# A nanobody interface with a Campylobacteraceae cell division protein

The starting design is a nanobody (VHH) that lies across a largely helical surface of its target, a cell division protein from Campylobacteraceae. All structures and binding effects described here are computed, and none is measured.

Target sequence: MNQNEINDLMYEVSVLLEAVLYFAGVDKKYLRKAAEVYVEMIDEALDDKDLKGVDEVIEVVKFLKADHPEFFKK

Starting design: EVQLVESGGGVVQPGGSLRLSCAASGFTSSTYRMYWYRQAAGIERELIASITSSGRTKYVDSVKGRFTISRDNSENTMYLQMNSLRAEDTGLYYCARISPSTTINGRYVYILQLYWGQGTLVTVSS

Computed backbone of the complex, before any changes:
Amino acid sequence: MNQNEINDLMYEVSVLLEAVLYFAGVDKKYLRKAAEVYVEMIDEALDDKDLKGVDEVIEVVKFLKADHPEFFKK
Amino acid sequence: EVQLVESGGGVVQPGGSLRLSCAASGFTSSTYRMYWYRQAAGIERELIASITSSGRTKYVDSVKGRFTISRDNSENTMYLQMNSLRAEDTGLYYCARISPSTTINGRYVYILQLYWGQGTLVTVSS
């Protein structure tokens, strides 16, 4: 896989993360900030939890919603 | 330019105390998750403590109860108070910040990047 393909995949994953947060209820004006906080808190959110696959993402989003309710639509 | 400068290292006897400082420039440190790492000779750097932008702290078991992270936002500085020092605490101590994003080819991507300081040496020796 060349560097252009790697960069495209990183972008595709990044926009998919934003879409996940959007459909989880994040207000559009906070999408970038919410995605940044999401990646920063992964280790904290999953600490001592034996979660795999999509359940990891679901748990981090739950943690984000609890910790940053201001990002979410009322 | 993002810079992190560690200071406060030195030689101390077992049971002693030191306070390390991490002076940040080029960014507001209180808005980022910050870390302390240490490295003994010939060993990989190990994470020892972290503090979130909201102020929550976490420590590895080997330092829990002896080390404390704090911040002074007016000085853009993070601290590590180290008490009850032991010979095994000897090493080069680094502060680090994480960036959750960057721009690649004009596109915003979410990828963690670590920035390190130069380190400050702590020697615990009788």

Numbering runs sequentially along each chain, without an antibody scheme. CDR3 supplies most of the interface. Its Y110 rests among target S14, L17, E18, R32, A35 and E36, hydrogen-bonding to E18 and, through its backbone, to S14. On one side, binder I104, R107 and V109 cover target N7, D8, M10 and Y11. On the other, binder P100, S101, Y108 and L112 follow the target helix from R32 to E40. In CDR1 and CDR2, R33, R56 and K58 form salt bridges with an acidic patch made of target E44, D47 and D67.

Each step makes one or more replacements in the binder, starting from the best design so far, called the template.

## CDR3 against the target helices

Binding under V109N and L112I is predicted to be severely impaired. In the template, V109 lies against target M10 and Y11, and L112 against target V39. The variant cannot be placed reliably. A polar asparagine may suit the hydrophobic surface poorly, but its effect cannot be separated from that of the differently branched isoleucine.

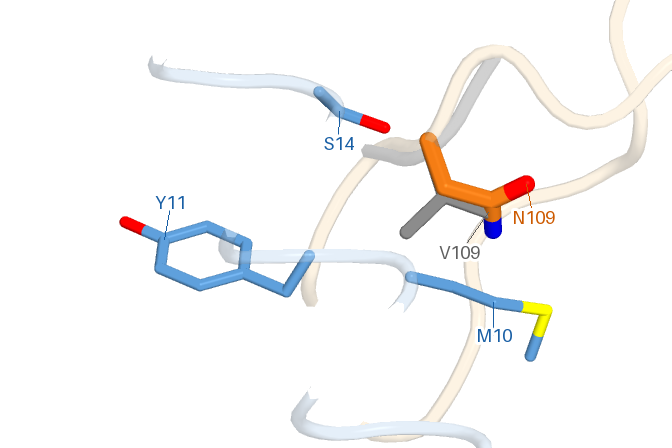
V109N beside target M10, Y11 and S14, with the old side chain in gray, the new one in orange and target residues in blue. The close-ups each come from a single predicted structure, whose polar contacts are dashed; some don't hold up in repeat predictions, and the text doesn't count them.

Carrying K58F, S101H and Y110Q, the binder is expected to bind far worse than the template. These replacements remove the charge paired with target D47, the hydroxyl bonded to target E36 and the ring seated by target L17 and A35. No dependable pose emerges, and any of these losses could contribute.

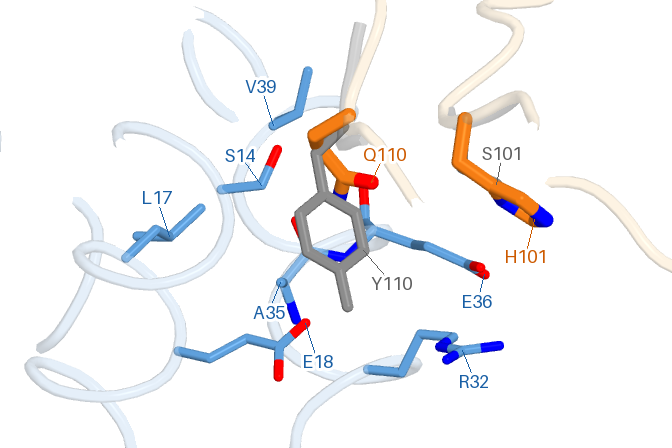
Y110Q and S101H with target S14, L17, E18, A35 and E36.

Introduced together, I104Q and Y110W give a predicted affinity that is badly compromised. I104 originally touches target N7 and M10, and the variant's contacts are uncertain. Glutamine is less hydrophobic than isoleucine, while tryptophan, though aromatic, is larger than tyrosine and has no hydroxyl to offer target E18.

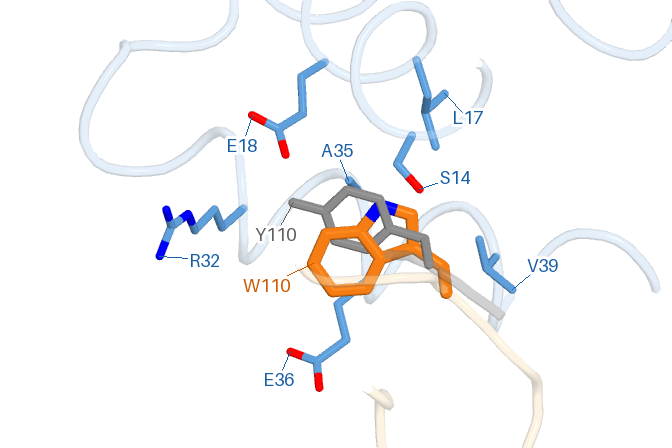
Y110W among target S14, L17, E18, R32 and A35.

## The acidic patch and the adjoining helix

With R56H, K58Y and P100H, modelled binding is greatly weakened. The template's R56 pairs with target E44 and D67, K58 pairs with target D47, and P100 rests on target E36 and E40. Without a trustworthy new pose, lost positive charge and crowding at position 100 remain only plausible causes.

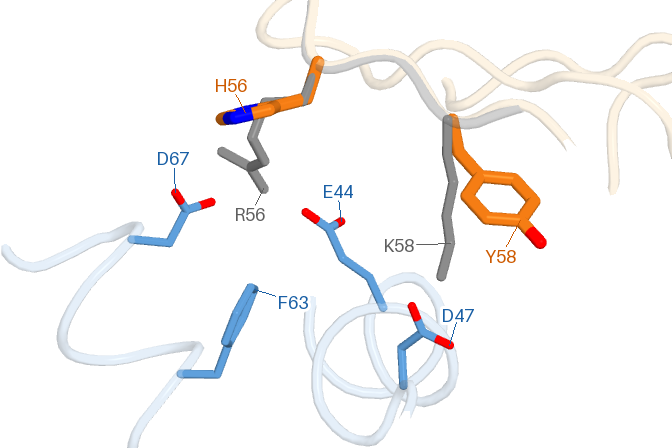
R56H and K58Y, laid onto the earlier design's pose, near target E44, D47, F63 and D67.

A binder bearing R56K and P100L is predicted to bind worse than the template. Its position on the target is again unresolved. Lysine keeps the positive charge, so the cost may lie in its shorter reach or in fitting leucine where the compact proline meets the helix.

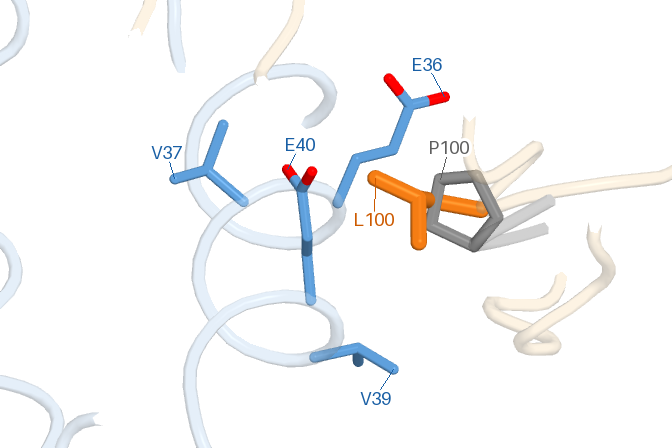
P100L beside target E36, V37, V39 and E40.

The combination of R33K, S99I and Y108R gives a higher computed affinity, and it becomes the template. Binder K33 keeps the hydrogen bond to the backbone of target E40, though not the salt bridge to E44 in this model. Position 99 makes no lasting contact before or after. R108 gives up the tyrosine's hydrogen bond to target E36 and brings a positive charge close to target R32.

These local changes do not explain the gain. Elsewhere, binder I98 now meets target E40, and binder I111 takes over from I104 against target M10, so CDR3 may settle more favorably. No single replacement can be credited.

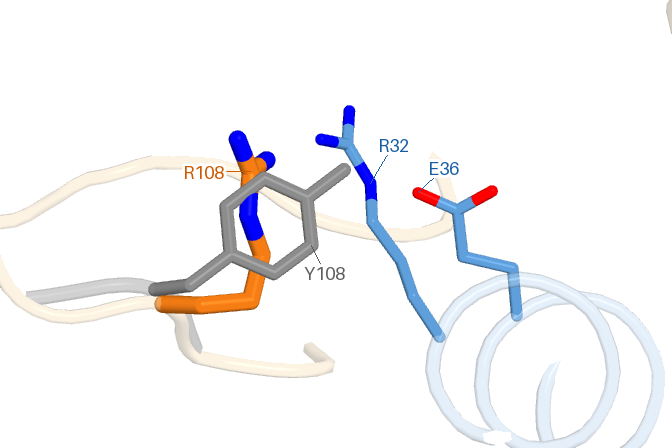
Y108R beside target R32 and E36.

Predicted binding under I104L and Y110I falls sharply. In the template, I104 touches only target N7, whereas Y110 retains its broad seat. The variant has no reliable placement, but isoleucine can reproduce neither the flat ring nor its hydrogen bond to target E18, which may account for the loss.

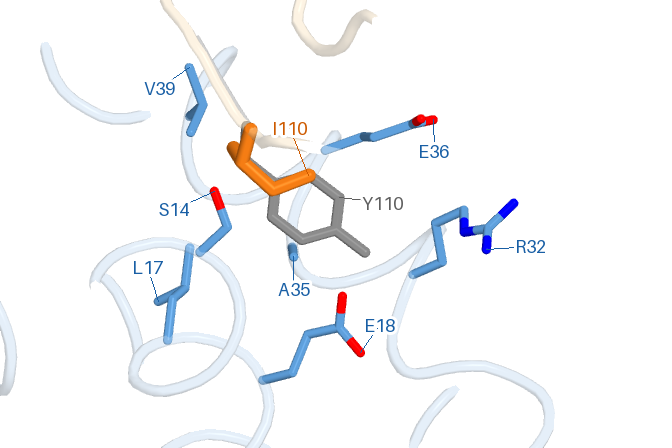
Y110I among target S14, L17, E18, A35 and V39.

With R56H alone, the binder is expected to bind better than the template, and the replacement is carried forward. The arginine's salt bridges to target E44 and D67 disappear, and histidine only grazes E44. Meanwhile binder T52 settles against E44, and binder K33 gains packing and a backbone hydrogen bond with target E40. The shorter side chain may let its neighbors approach more closely, suggesting that a salt bridge can be worth less than the fit around it.

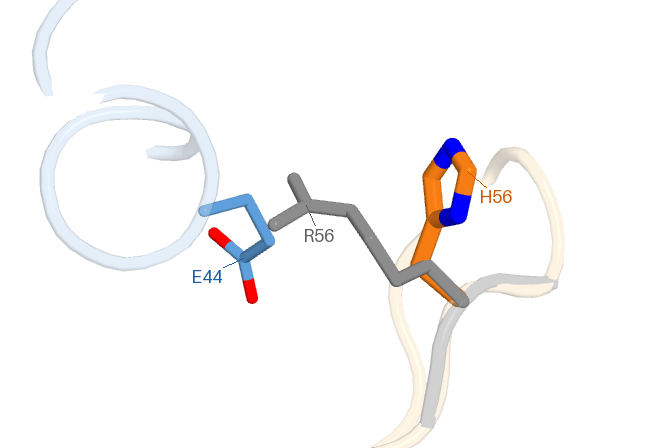
R56H near target E44, with the old binder laid onto the new pose.

Introduced on its own, P100T leaves the predicted affinity about the same. Proline here contacts target E36, while threonine bonds to that residue's backbone and also reaches target V39 and E40. Binder S30 and T31 gain contacts on this helix, but binder L112 loses target V39. The added contacts bring no clear benefit, and the template keeps proline.

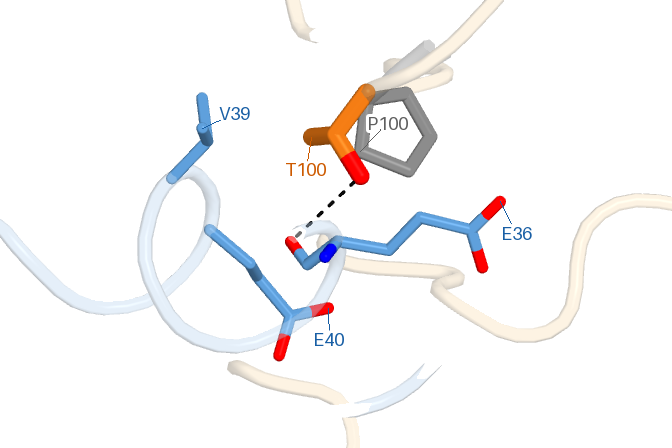
P100T against target E36, V39 and E40.

## CDR3 and the flanking loops

Binding under S50A and Y110N is computed to be heavily impaired. Binder S50 only brushes target E44, whereas Y110 spans two helical stretches of the target. Shrinking the tyrosine to asparagine is therefore the likelier cause, although there is no credible pose to confirm it.

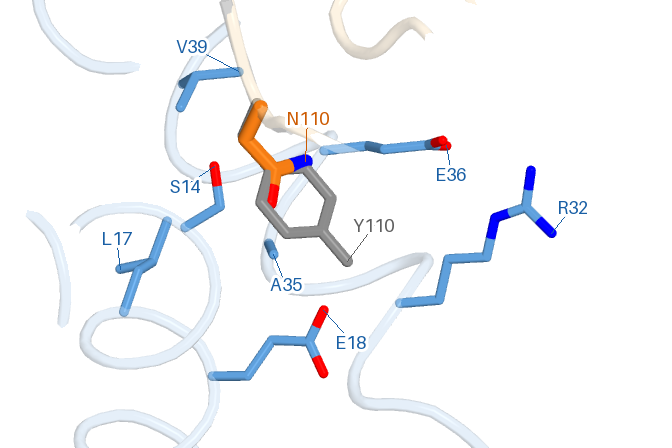
Y110N among target S14, L17, E18, R32 and A35.

Carrying S53M, S101E and R108E, the binder is predicted to bind far worse than the template. Beforehand, S53 lightly touches target E40, S101 hydrogen-bonds to target E36, and R108 sits near target R32. The new contacts cannot be assigned. Glutamate at 108 might attract R32, but added negative charge near E36 is plausibly repulsive, and methionine adds bulk as well.

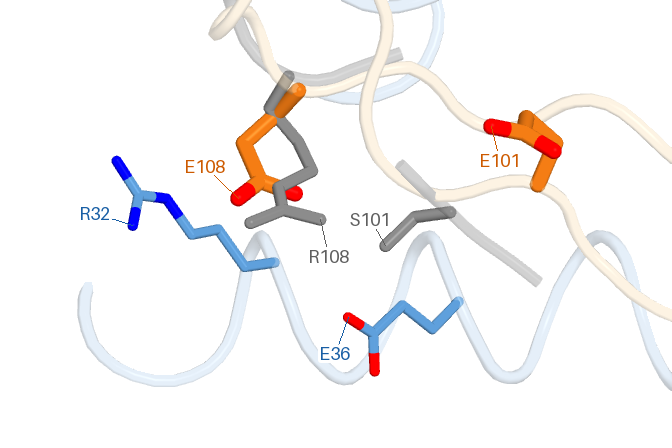
R108E and S101E beside target R32 and E36.

Together, P100A and L112P give an improved modelled affinity, and this variant becomes the template. Where proline touched target E36, A100 fits against E36, V39 and E40 and makes a backbone hydrogen bond to E40. Alanine has the backbone NH that proline lacks, which may permit this bond. P112 preserves the contact with target V39.

The pose also shifts. Binder T31 gains packing on target E44 and a hydrogen bond to target D67, while binder K33 trades its contacts with target E40 and a salt bridge to E44 for packing on D43. The benefit may come from this wider reseating, and it belongs to the two replacements jointly.

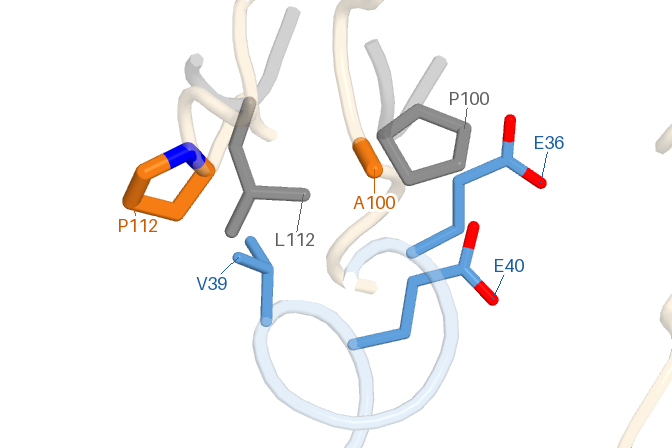
P100A and L112P with target E36, V39 and E40.

Under T28V, K58E and Y110N, predicted binding is impaired. Binder position 28 stays at the margin, skimming target K33 and V37 and now H68. K58E exchanges salt bridges with target D47 and D48 for a negative charge beside D47. N110 keeps the backbone bond to target S14, but loses the bond to E18 and packs only against A35. Both repulsion and lost packing probably contribute.

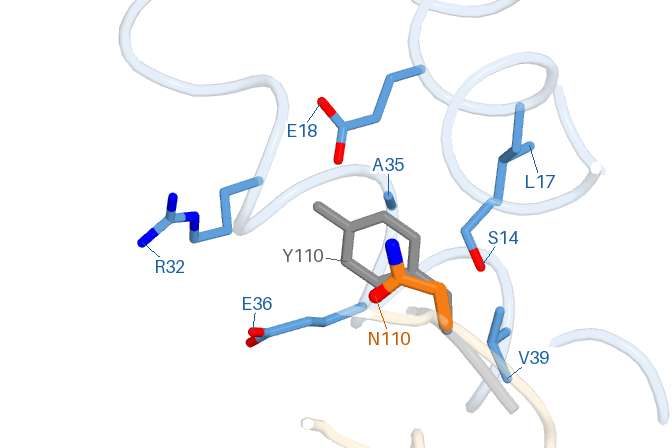
Y110N with target S14, L17, E18, A35 and E36.

A binder with K58F and Y110V is expected to bind less well than the template. F58 finds no stable partner in place of target D47 and D48. V110 holds the backbone bond to target S14 and touches A35, E36 and V39, but no longer reaches L17, E18 or R32. Binder I104 regains target M10, while binder A100 loses target V39. These hydrophobic substitutes apparently cannot make up for the lysine's charge and the tyrosine's reach.

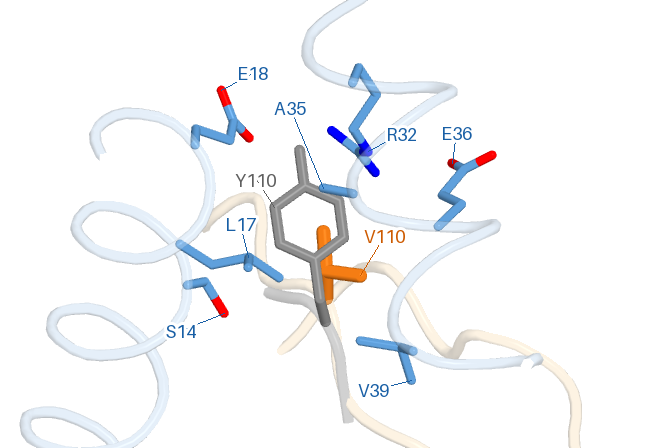
Y110V among target S14, L17, E18, A35, E36 and V39.

Introducing T28R, K33R and A100R gives a much lower computed affinity. In the template, T28 is peripheral, binder K33 engages target D43, E44 and D47, and A100 lies close against the helix. No convincing pose is found for the variant. Although arginine complements an acidic surface in charge, it may be too large here, particularly at position 100.

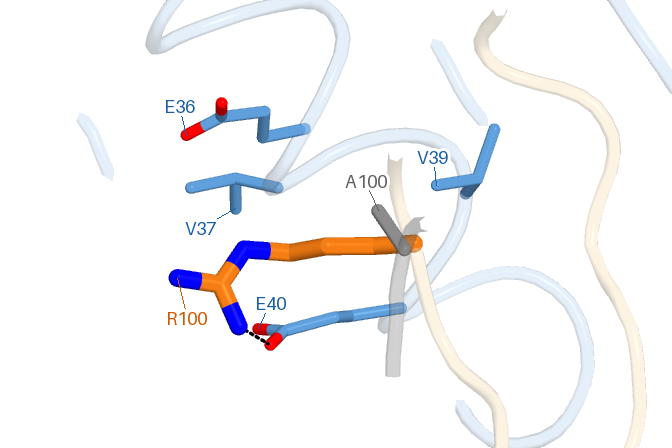
A100R beside target E36, V37, V39 and E40.

Binding with R108L, Y110N and I111T is predicted to weaken. L108 still rests on target R32, now without the opposing positive charges, and T111 still meets target M10. N110 retains the backbone bond to target S14, but its packing shrinks to A35 and E36 and the bond to E18 is gone. Binder I104 picks up M10 as A100 loses packing on target E40. Losing the ring seems to outweigh any electrostatic relief.

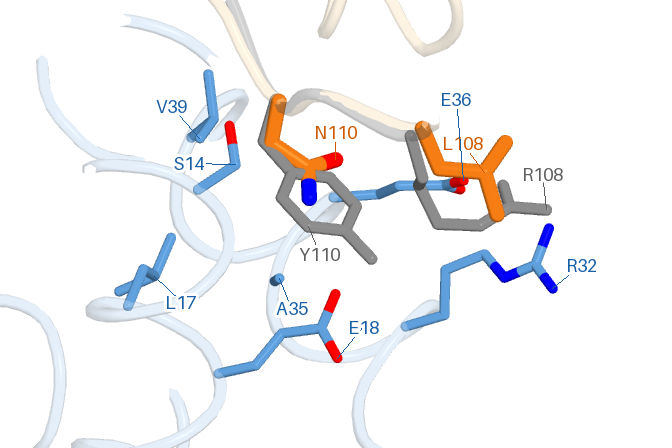
Y110N and R108L with target S14, E18, R32, A35 and E36.

Carrying A100K and P112I, the binder is modelled as binding far worse than the template. K100 forms a salt bridge with target E40, but loses alanine's backbone bond to it and the contact with target V39. I112 scarcely reaches V39 either. The pose moves, and binder T31 leaves target E44 and D67. New contacts, including binder K33 with target E44 and binder S101 with target E36, do not compensate. The larger side chains may push the binder out of its close fit.

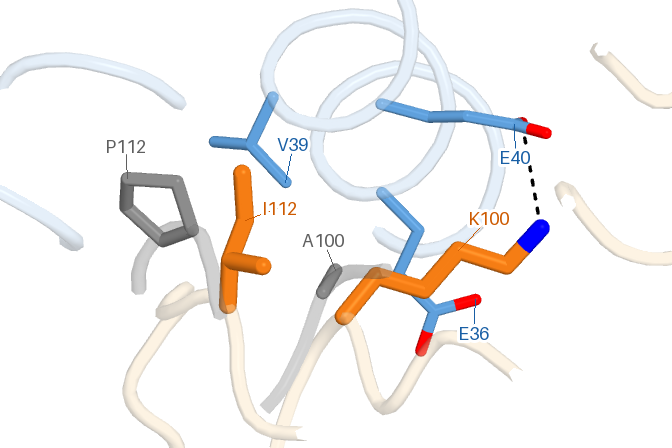
A100K and P112I against target E36, V39 and E40.

## The interface as a whole

The best design carries R33K, R56H, S99I, P100A, Y108R and L112P. Its predicted binding is far better than that of the starting design, and its interface is modelled with confidence.

Final sequence: EVQLVESGGGVVQPGGSLRLSCAASGFTSSTYKMYWYRQAAGIERELIASITSSGHTKYVDSVKGRFTISRDNSENTMYLQMNSLRAEDTGLYYCARIIASTTINGRRVYIPQLYWGQGTLVTVSS

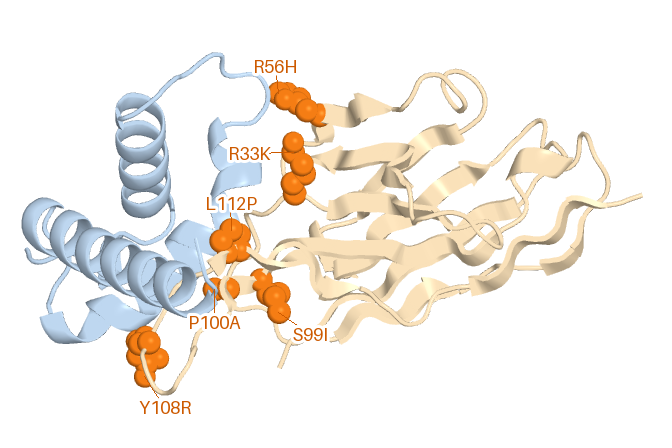
The whole final complex, with the target in pale blue, the binder in pale orange and side chains that differ from the start as orange spheres.

The predictions favor tyrosine at binder position 110, with its ring between the helices and a hydrogen bond to target E18. Every variant lacking it fares worse, although none changes it alone. Around it, the best design keeps nonpolar V109, I111 and P112 on target M10, Y11 and V39, and R107 paired with target D8. At binder position 100, a compact residue is preferred: alanine, proline and threonine are accommodated, whereas histidine, leucine, lysine and arginine appear only in combinations predicted to bind worse.

Along the acidic surface, the favored arrangement places binder K33 and K58 by target D47, with K58 also reaching D48, and binder R97 by target E40. Small hydroxyl-bearing residues at binder positions 29, 31, 52 and 53 supply contacts with target E44 or D67. Positive charge is not favored everywhere, since histidine outperforms arginine at binder position 56. On these predictions, a design should avoid replacing Y110, adding bulk at position 100, or placing acidic side chains opposite target E36 and D47.